# Antibody side chains at the surface of a bacilliredoxin

The target was a BrxA/BrxB family bacilliredoxin from Rhodohalobacter.

Target sequence: MQFGFGVGPDTSWMREELTDLGVEELKTPEDVDRIMKEYNQGTMLMVINSVCGCAAGNARPAVGLSLEKAENKPNHMVTVFAGQDKEATARAREYFSEYPPSSPAFAFFVDGEIKAMIPRHRIEGRTKEEVAEDLLMVYNAFSGEDAE

Starting antibody Fv, numbered sequentially along each chain: VH: DVQLQESGPSLVKPSQTLSLTCSVTGDTRGILLLSWIRKFPGNRLEYMGYVFDSGSKSYNPSLKSRISITRDTSKNQYYLDLNSVTTEDTATYYCANLYRGYWGQGTLVTVSA VL: DIVLTQSPATLSVTPGNSVSLSCRASQSVGTQFHWYQQKSHESPRLLIKAASTRASGIPSRFSGSGSGTDFTLSINSVETEDFGMYFCQQLRYGPSTFGGGTKLEIK

Structure prediction before any mutation:
């Protein structure tokens, strides 16, 4: 039965592709501030999620592939949804304001400080496997050793 | 379709700074970070360090007091400075992305009076 | 630092025969481990990534196996173009380290 209650444009599946992997969703500026304070030790992957095709075809699938192959997983994984959760996204970007806004994107933190950024232009036009390899490269670069 | 090329002096005197440039051409999306590696006489390879295009960097602890790795993203160039060289720093120097397997041609640097 | 010990140091083979090259790590590096070939006057060429995955363009006669501390590069039916140096590398722990190499030469 579909009359009177049609499903409008729905971003739930875009969120679920990440949350099903254990990525914690940050929907408010307060969520962002809390996790930046709480996850200030170890490594953290922040996924800047997006409705765009390269997020759907490349960025989000690459997270899953990277976790299947990772021996050096991030200690924490979080996401903000650009264009949907605008205030949370803006707040997150204040923690790495030296980088231009970009979505989809990956920001990687070590001990609360940004250490790597994979912006849209390194995701768009590439396969999910290539993007996953970039994620693995980042995980390995800051893994196991005391991150500086 | 990525090309890496090292350039710089082939001869450096002891106590001076060795300075090299790595120029990247082609599809630079394949280079997220750039590493420097050197190969000594006798075929021993030593990882020196890396820099991300974001500016984040890491150095081999054995070189930490003498090494600087930097980049200029507008030129697609990466730089190695190694201070206070001795004859033991004579080697072929490579720039590379070790995870994707892209390597420059290598440049021999001799440290000699 | 993780020490990688390659053996043998030199391996002489007649083309057409098969060989195995060994690399042992001083502690477990999981599968964060690569094999390279380097011929005279050339840059290293990535052969095997992640212990067992052939890099793009590498012939199927090359294969890698192992995990943890013991790794093997196998070359089935060696061809004359395969002679040169072979290096292993670990990327699990910083600083990344390389083995001392195995020279593959014609018998």
């Amino acid at each position: 039965m579909q009359f009177g209650f049609g499903v409008g444009p729905d971003t739930s599946w875009m969120r679920e592709e990440l949350t099903d992997l254990g990525v914690e969703e940050l929907k408010t500026p307060e969520d962002v501030d809390r996790i930046m304070k709480e996850y200030n030790q170890g490594t953290m992957l922040m996924v800047i999620n997006s409705v765009c095709g390269c997020a759907a075809g490349n960025a989000r699938p690459a997270v899953g592939l990277s976790l299947e192959k990772a021996e050096n997983k991030p200690n924490h994984m979080v996401t903000v949804f650009a264009g949907q959760d605008k205030e949370a996204t803006a707040r997150a970007r204040e923690y790495f304001s030296e980088y231009p806004p970009s979505s989809p994107a990956f920001a990687f933190f070590v001990d609360g400080e940004i250490k790597a950024m994979i912006p849209r232009h390194r995701i768009e036009g590439r396969t999910k496997e290539e993007v996953a390899e970039d994620l693995l490269m980042v995980y390995n670069a800051f893994s196991g050793e005391d991150a500086e | 379709d990525v090309q890496l090329q090292e350039s710089g002096p082939s001869l450096v005197k002891p106590s001076q700074t060795l300075s090299l440039t790595c120029s990247v051409t082609g599809d630079t999306r394949g280079i997220l970070l750039l590493s420097w590696i050197r190969k000594f006489p006798g075929n021993r390879l030593e990882y020196m360090g890396y820099v991300f295009d974001s500016g984040s960097k890491s150095y081999n602890p054995s070189l930490k007091s003498r090494i600087s790795i930097t980049r200029d993203t507008s030129k697609n160039q990466y730089y190695l400075d190694l201070n206070s060289v001795t004859t033991e720093d004579t080697a072929t120097y490579y720039c590379a992305n070790l995870y994707r397997g892209y390597w420059g041609q290598g440049t021999l640097v001799t440290v000699s009076a | 630092d993780i020490v990688l010990t390659q053996s043998p140091a030199t391996l002489s083979v007649t083309p057409g025969n098969s060989v195995s090259l060994s690399c042992r790590a001083s502690q477990s590096v999981g599968t964060q481990f690569h094999w390279y070939q380097q011929k005279s006057h050339e840059s290293p060429r990535l052969l095997i990534k992640a212990a067992s995955t052939r890099a793009s363009g590498i012939p199927s006669r090359f294969s890698g196996s192992g995990s943890g501390t013991d790794f093997t590069l196998s070359i089935n039916s060696v061809e004359t173009e395969d002679f040169g140096m072979y290096f292993c590398q670990q990327l699990r722990y910083g600083p990344s380290t390389f083995g001392g190499g195995t020279k593959l030469e014609i018998k």

However plausible, the structures and binding effects described here were computed, not measured.

## CDR-H2 and CDR-L3

The change S56V in VH made the design a far poorer predicted binder. Ser56, in CDR-H2, had rested against target Lys115 and hydrogen-bonded to its backbone. With valine, the complex could not be modelled reliably. Valine has no hydroxyl, so the loss of that bond was a likely cause.

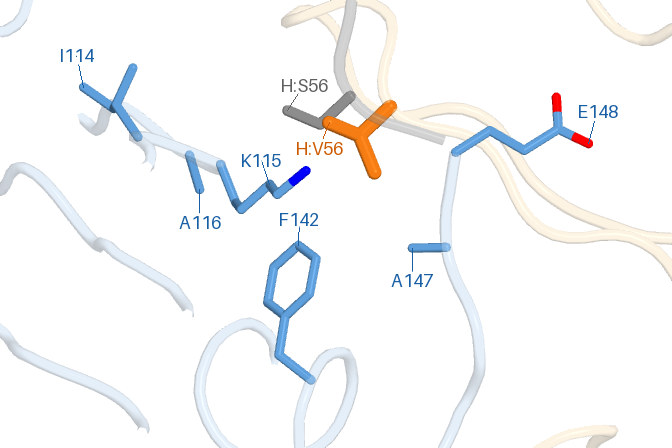
VH S56V near target Lys115 and Phe142, with the old side chain gray, the new one orange and target residues blue. Throughout, dashed lines are the polar contacts of just the one model drawn; only those that persist from model to model count as bonds in the text.

Pairing VH Y50I with VL G94P also gave a far poorer predicted binder. VH Tyr50 had packed against target Ala141 and bonded to its backbone, while the backbone of VL Gly94 had bonded to target Glu145. No dependable pose emerged. Isoleucine lacks tyrosine's hydroxyl, and proline stiffens a loop and removes its backbone NH, so either could have been responsible.

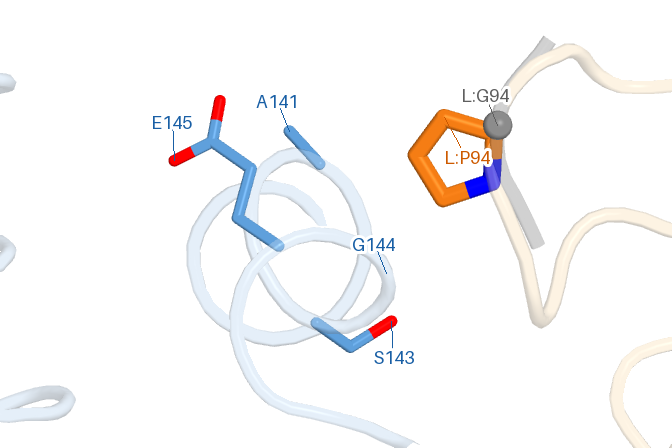
VL G94P near target Ala141, Ser143, Gly144 and Glu145.

VL L91Y, in CDR-L3, yielded a better predicted binder and became the best design so far. Leucine and tyrosine alike only grazed target Asn140. Next door, VL Arg92 gained a backbone hydrogen bond to target Asn72, although VH Tyr50 stopped packing on target Ala141 and VL Lys49 lost its salt bridge to target Glu133. The ring may have helped indirectly, by repositioning the loop.

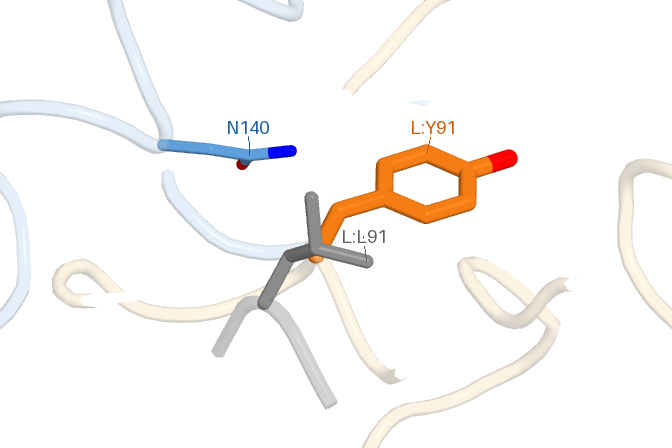
VL L91Y beside target Asn140.

## Loop positions in CDR-H1 and CDR-L3

With VH G30R, the design was a far poorer predicted binder. Gly30, in CDR-H1, had made no lasting contact with the target, and the arginine version had no trustworthy pose. The neighboring VH Arg29 and Ile31 both bonded to target Arg122 through their backbones, so the loop may have needed glycine's small size or flexibility.

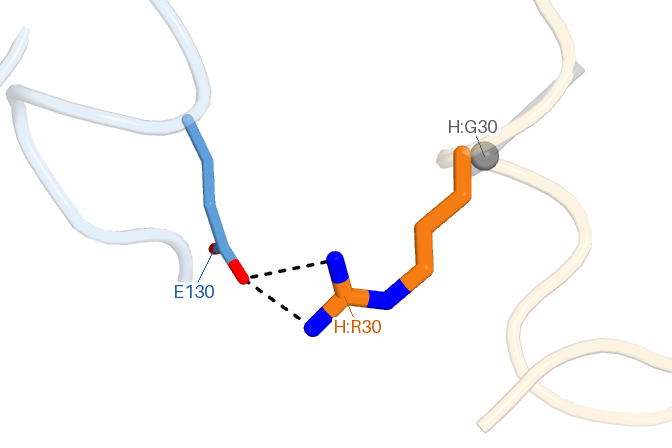
VH G30R near target Glu130.

A better predicted binder came from VL P95R, which was carried forward. Pro95 had no consistent target contact, and arginine just brushed target Glu145. VH Ser56 gained packing on target Phe142 and VH Tyr99 on target Glu133, while VH Ser54 lost its packing on target Tyr99. A positive charge near the target's acidic tail, or a freer loop, might have helped, but no salt bridge appeared.

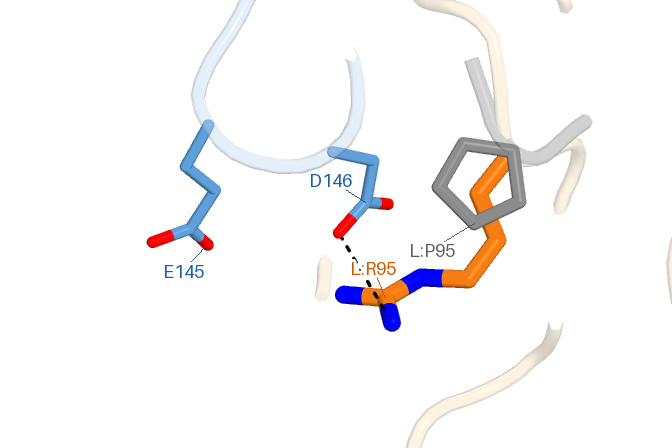
VL P95R near target Glu145 and Asp146.

## The target's strand and helix around Phe142

Together, VH S56T and VL R92K produced a better predicted binder, and both joined the best design so far. Thr56 kept serine's bond to the backbone of target Lys115 and its packing on Phe142, and packed on Lys115 as well. Threonine resembles valine in shape but has a hydroxyl, which supported the idea that this group mattered.

VL Arg92 had bonded to target Glu71 and Asn72, whereas lysine only skimmed target Asn140. Elsewhere, VH Arg29 gained a bond to the backbone of target His121, and VH Ser54 packed on and bonded to target Tyr99. Neither change could be credited alone.

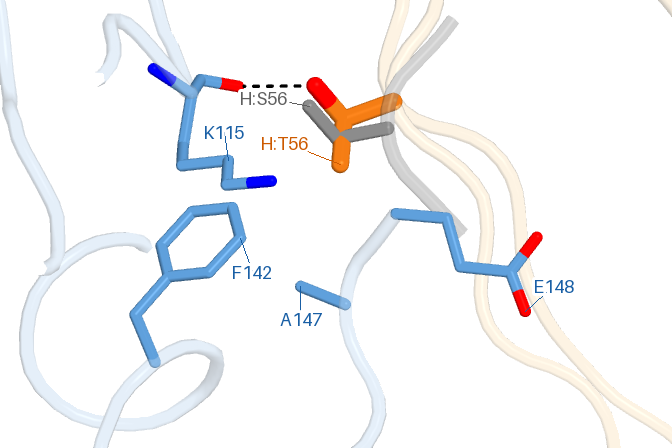
VH S56T near target Lys115 and Phe142.

Combining VH L32M with VL G94H left a poorer predicted binder. Both VH side chains packed on target Arg122 and Asp134, but methionine traded target Met137 for Ile118. VL Gly94 had by now formed a backbone-to-backbone bond with target Asn140. Histidine gave this up, packing on target Ala141 and Glu145 and bonding to the latter. These new contacts apparently did not make up for the losses.

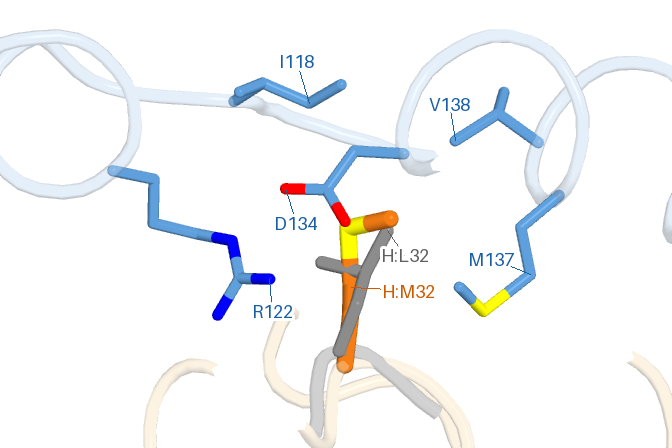
VH L32M among target Ile118, Arg122, Asp134 and Met137.

## CDR-L1 and CDR-H3

VL V29Y left the design about as good a predicted binder as before, and was not kept. Either side chain at this CDR-L1 position had only slight contact with target Glu71. VL Lys92 gained contacts with target Asn72, while VH Tyr99 lost its packing on target Asn140. The ring seemingly had little to engage.

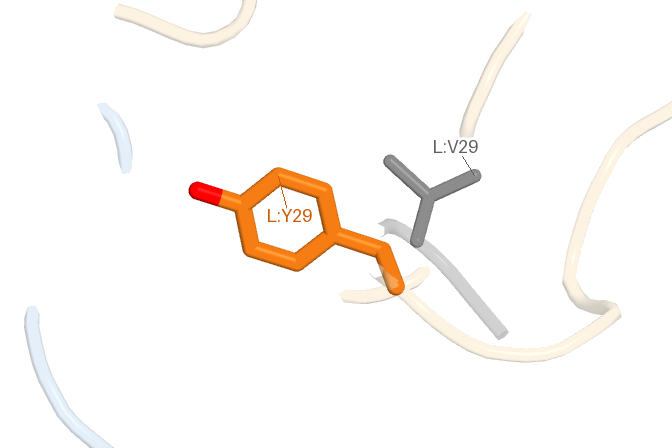
VL V29Y, with no target residue near enough to be drawn.

The design carrying VH S54G and Y99H was a comparable predicted binder, and was set aside. Glycine largely gave up the contacts of Ser54 with target Tyr99. In CDR-H3, the binder's own Tyr99 had lain across target Glu133, Leu136, Met137 and Asn140. Histidine kept the packing on Leu136 and Met137 and hydrogen-bonded to Glu133, though VH Arg100 lost its salt bridge there. A smaller, polar ring seemed acceptable, at least in this pairing.

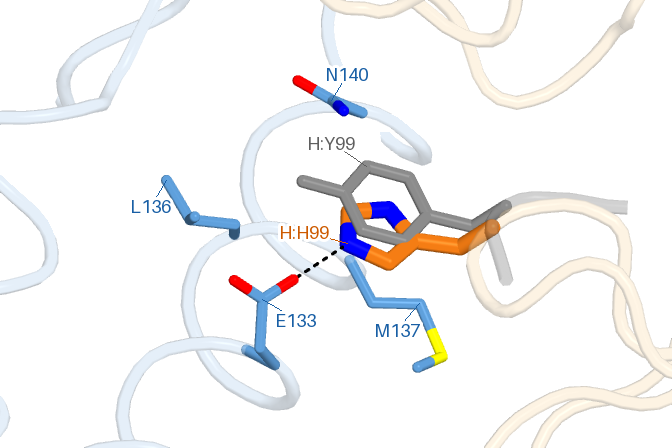
VH Y99H against target Glu133, Leu136, Met137 and Asn140.

## CDR-H2 and the target helices

VH D53Y turned the design into a far poorer predicted binder. Asp53 had formed a salt bridge with target Arg122. Tyrosine packed on target Pro119, His121 and Arg122 and bonded to His121, but carried no charge. The broader contact apparently could not replace the ion pair.

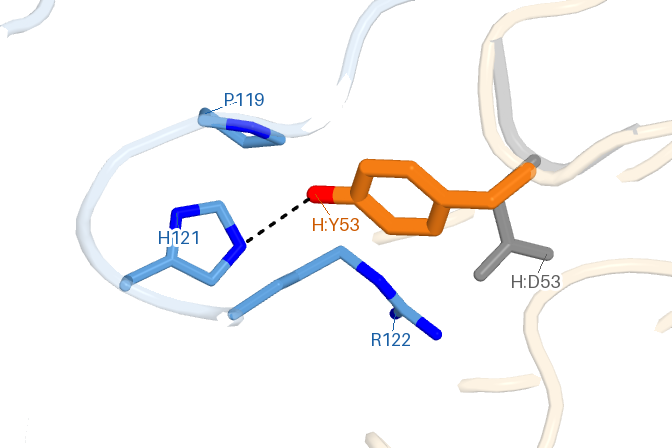
VH D53Y beside target Pro119, His121 and Arg122.

A poorer predicted binder resulted from VH T56S with S58G. Ser56 retained the bond to the backbone of target Lys115 and the packing on Phe142, but no longer packed on Lys115. VH position 58 went from grazing target Asp146 to grazing Glu148. The missing methyl group or glycine's added flexibility could have accounted for the decline.

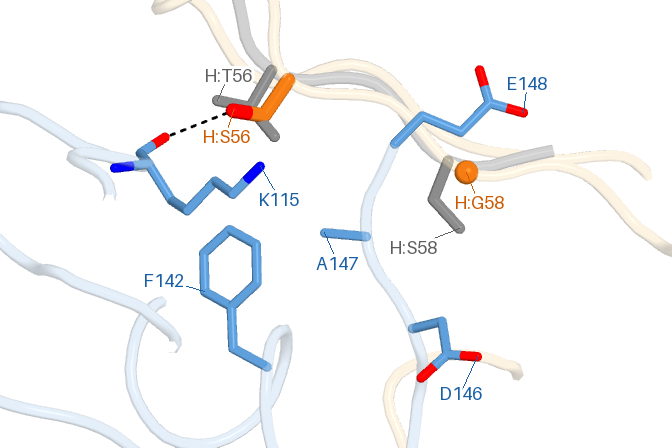
VH T56S and S58G near target Lys115, Phe142, Asp146 and Glu148.

Introducing VH Y99I with VL T31N likewise made a poorer predicted binder. Isoleucine packed only on target Met137, losing tyrosine's reach to Glu133, Leu136 and Asn140. VL Thr31 had bonded to target Glu71 through both backbone and side chain, whereas asparagine merely brushed target Lys69 and Glu71. A ring may cover the helix better than a short branched chain, but either loss could have mattered.

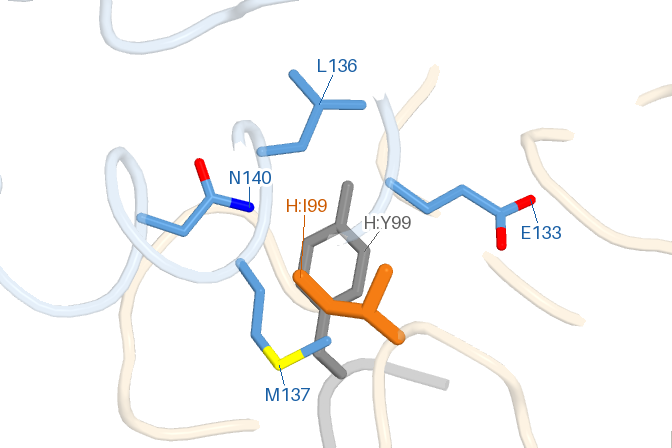
VH Y99I against target Glu133, Leu136, Met137 and Asn140.

## CDR-H1 around target Arg122

With VH R29L and VL Y91H, the design was neither a better nor a poorer predicted binder, and the changes were dropped. Arg29 had bonded to the backbones of target His121 and Glu124, but sat near the like-charged Arg126. Leucine lost those side-chain bonds and packed on target His121, Arg122 and Arg126, keeping the backbone bond to Arg122 and adding one to Arg126. Packing and reduced repulsion may have offset the loss. VL His91 preserved a backbone bond that Tyr91 now made to target Asn140.

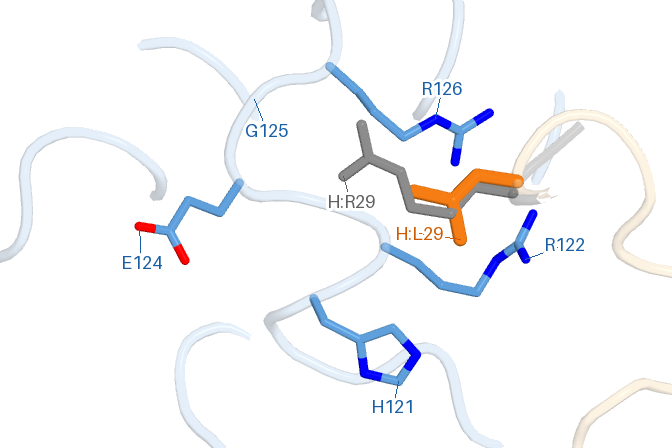
VH R29L beside target His121, Arg122, Glu124 and Arg126.

VH L32E plus T56L gave a far poorer predicted binder. Leu32 had packed on target Arg122, Asp134 and Met137, but glutamate held no stable contact, perhaps because its charge suited neither Asp134 nor the nonpolar Met137. VH Leu56 still packed on target Phe142 but lost both the bond and the packing with Lys115. This echoed the valine result, though the two changes could not be separated.

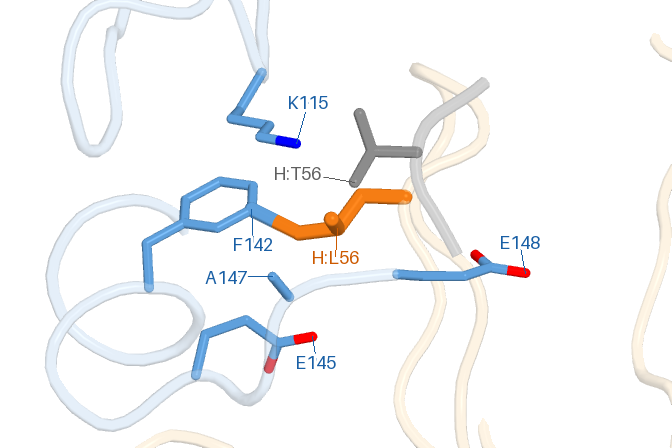
VH T56L near target Lys115 and Phe142.

## The rim and center of the interface

The VH S58P design was a poorer predicted binder. Ser58 had scarcely reached target Asp146, and proline made no regular contact. Nearby, VH Thr56 lost its packing on target Phe142, although VH Phe52 and Ser54 gained contacts with target Ala116 and Met117, respectively. Proline may have distorted the CDR-H2 backbone.

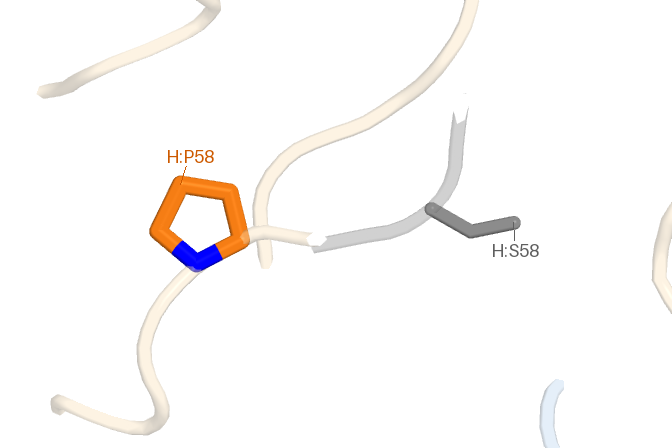
VH S58P, with the old binder laid onto the new pose and no target residue near enough to be drawn.

VL Y93L made an essentially equivalent predicted binder and was not adopted. Tyr93 had packed on target Ser143 and Gly144. Leucine kept the Ser143 contact and added a backbone-to-backbone bond with target Asn140, so the aromatic ring appeared dispensable.

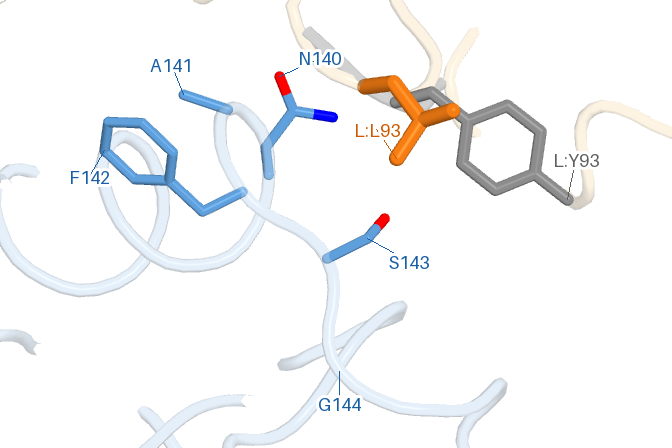
VL Y93L near target Asn140, Ser143 and Gly144.

After VH D53I, the design was a far poorer predicted binder. Isoleucine packed on target Arg122 but could not form aspartate's salt bridge. Since tyrosine had also fared badly here, the negative charge was probably what counted.

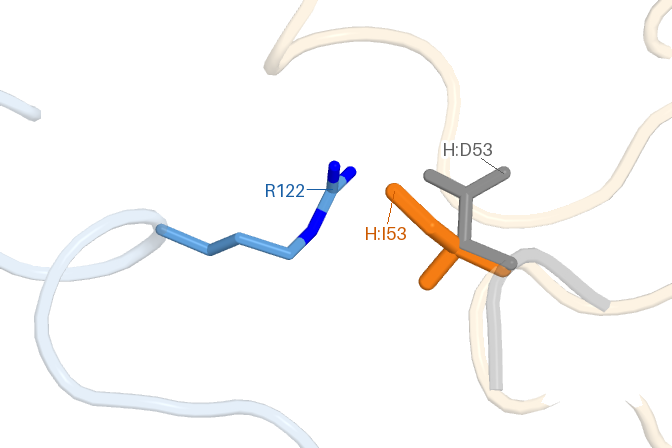
VH D53I beside target Arg122.

## The whole interface

The best design overall carried VH S56T and VL L91Y, R92K and P95R. It was a far better predicted binder than the starting antibody, with a confidently modelled interface.

Final sequence: VH: DVQLQESGPSLVKPSQTLSLTCSVTGDTRGILLLSWIRKFPGNRLEYMGYVFDSGTKSYNPSLKSRISITRDTSKNQYYLDLNSVTTEDTATYYCANLYRGYWGQGTLVTVSA VL: DIVLTQSPATLSVTPGNSVSLSCRASQSVGTQFHWYQQKSHESPRLLIKAASTRASGIPSRFSGSGSGTDFTLSINSVETEDFGMYFCQQYKYGRSTFGGGTKLEIK

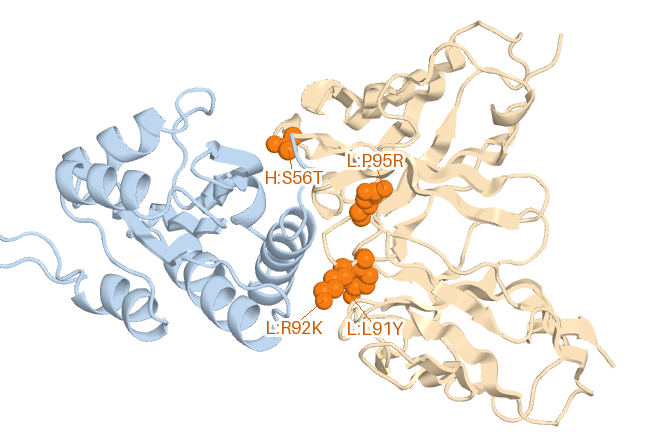
The final complex, with the target pale blue, the binder pale orange and side chains that differ from the start as orange spheres.

The predictions favored aspartate at VH 53 to pair with target Arg122, and a small hydroxyl side chain, serine or perhaps preferably threonine, at VH 56 to bond to the backbone of target Lys115. From paired changes, they more tentatively favored leucine at VH 32 and a ring at VH 99 against target Met137, and threonine at VL 31 for target Glu71. VH Phe52 packed on target Val138, Ala141 and Phe142, and VH Arg100 paired with target Glu133 and Asp134, but neither was varied.

In CDR-L3, the predictions favored tyrosine at VL 91 and arginine at VL 95, possibly through indirect effects, and leaned toward keeping Gly94 beside target Asn140. VH 29 and VL 29 and 93 appeared more tolerant. The changes they argued against were removing the charge at VH 53 or the hydroxyl at VH 56, placing arginine at VH 30 or proline at VH 58 and, less certainly, putting an acidic side chain at VH 32.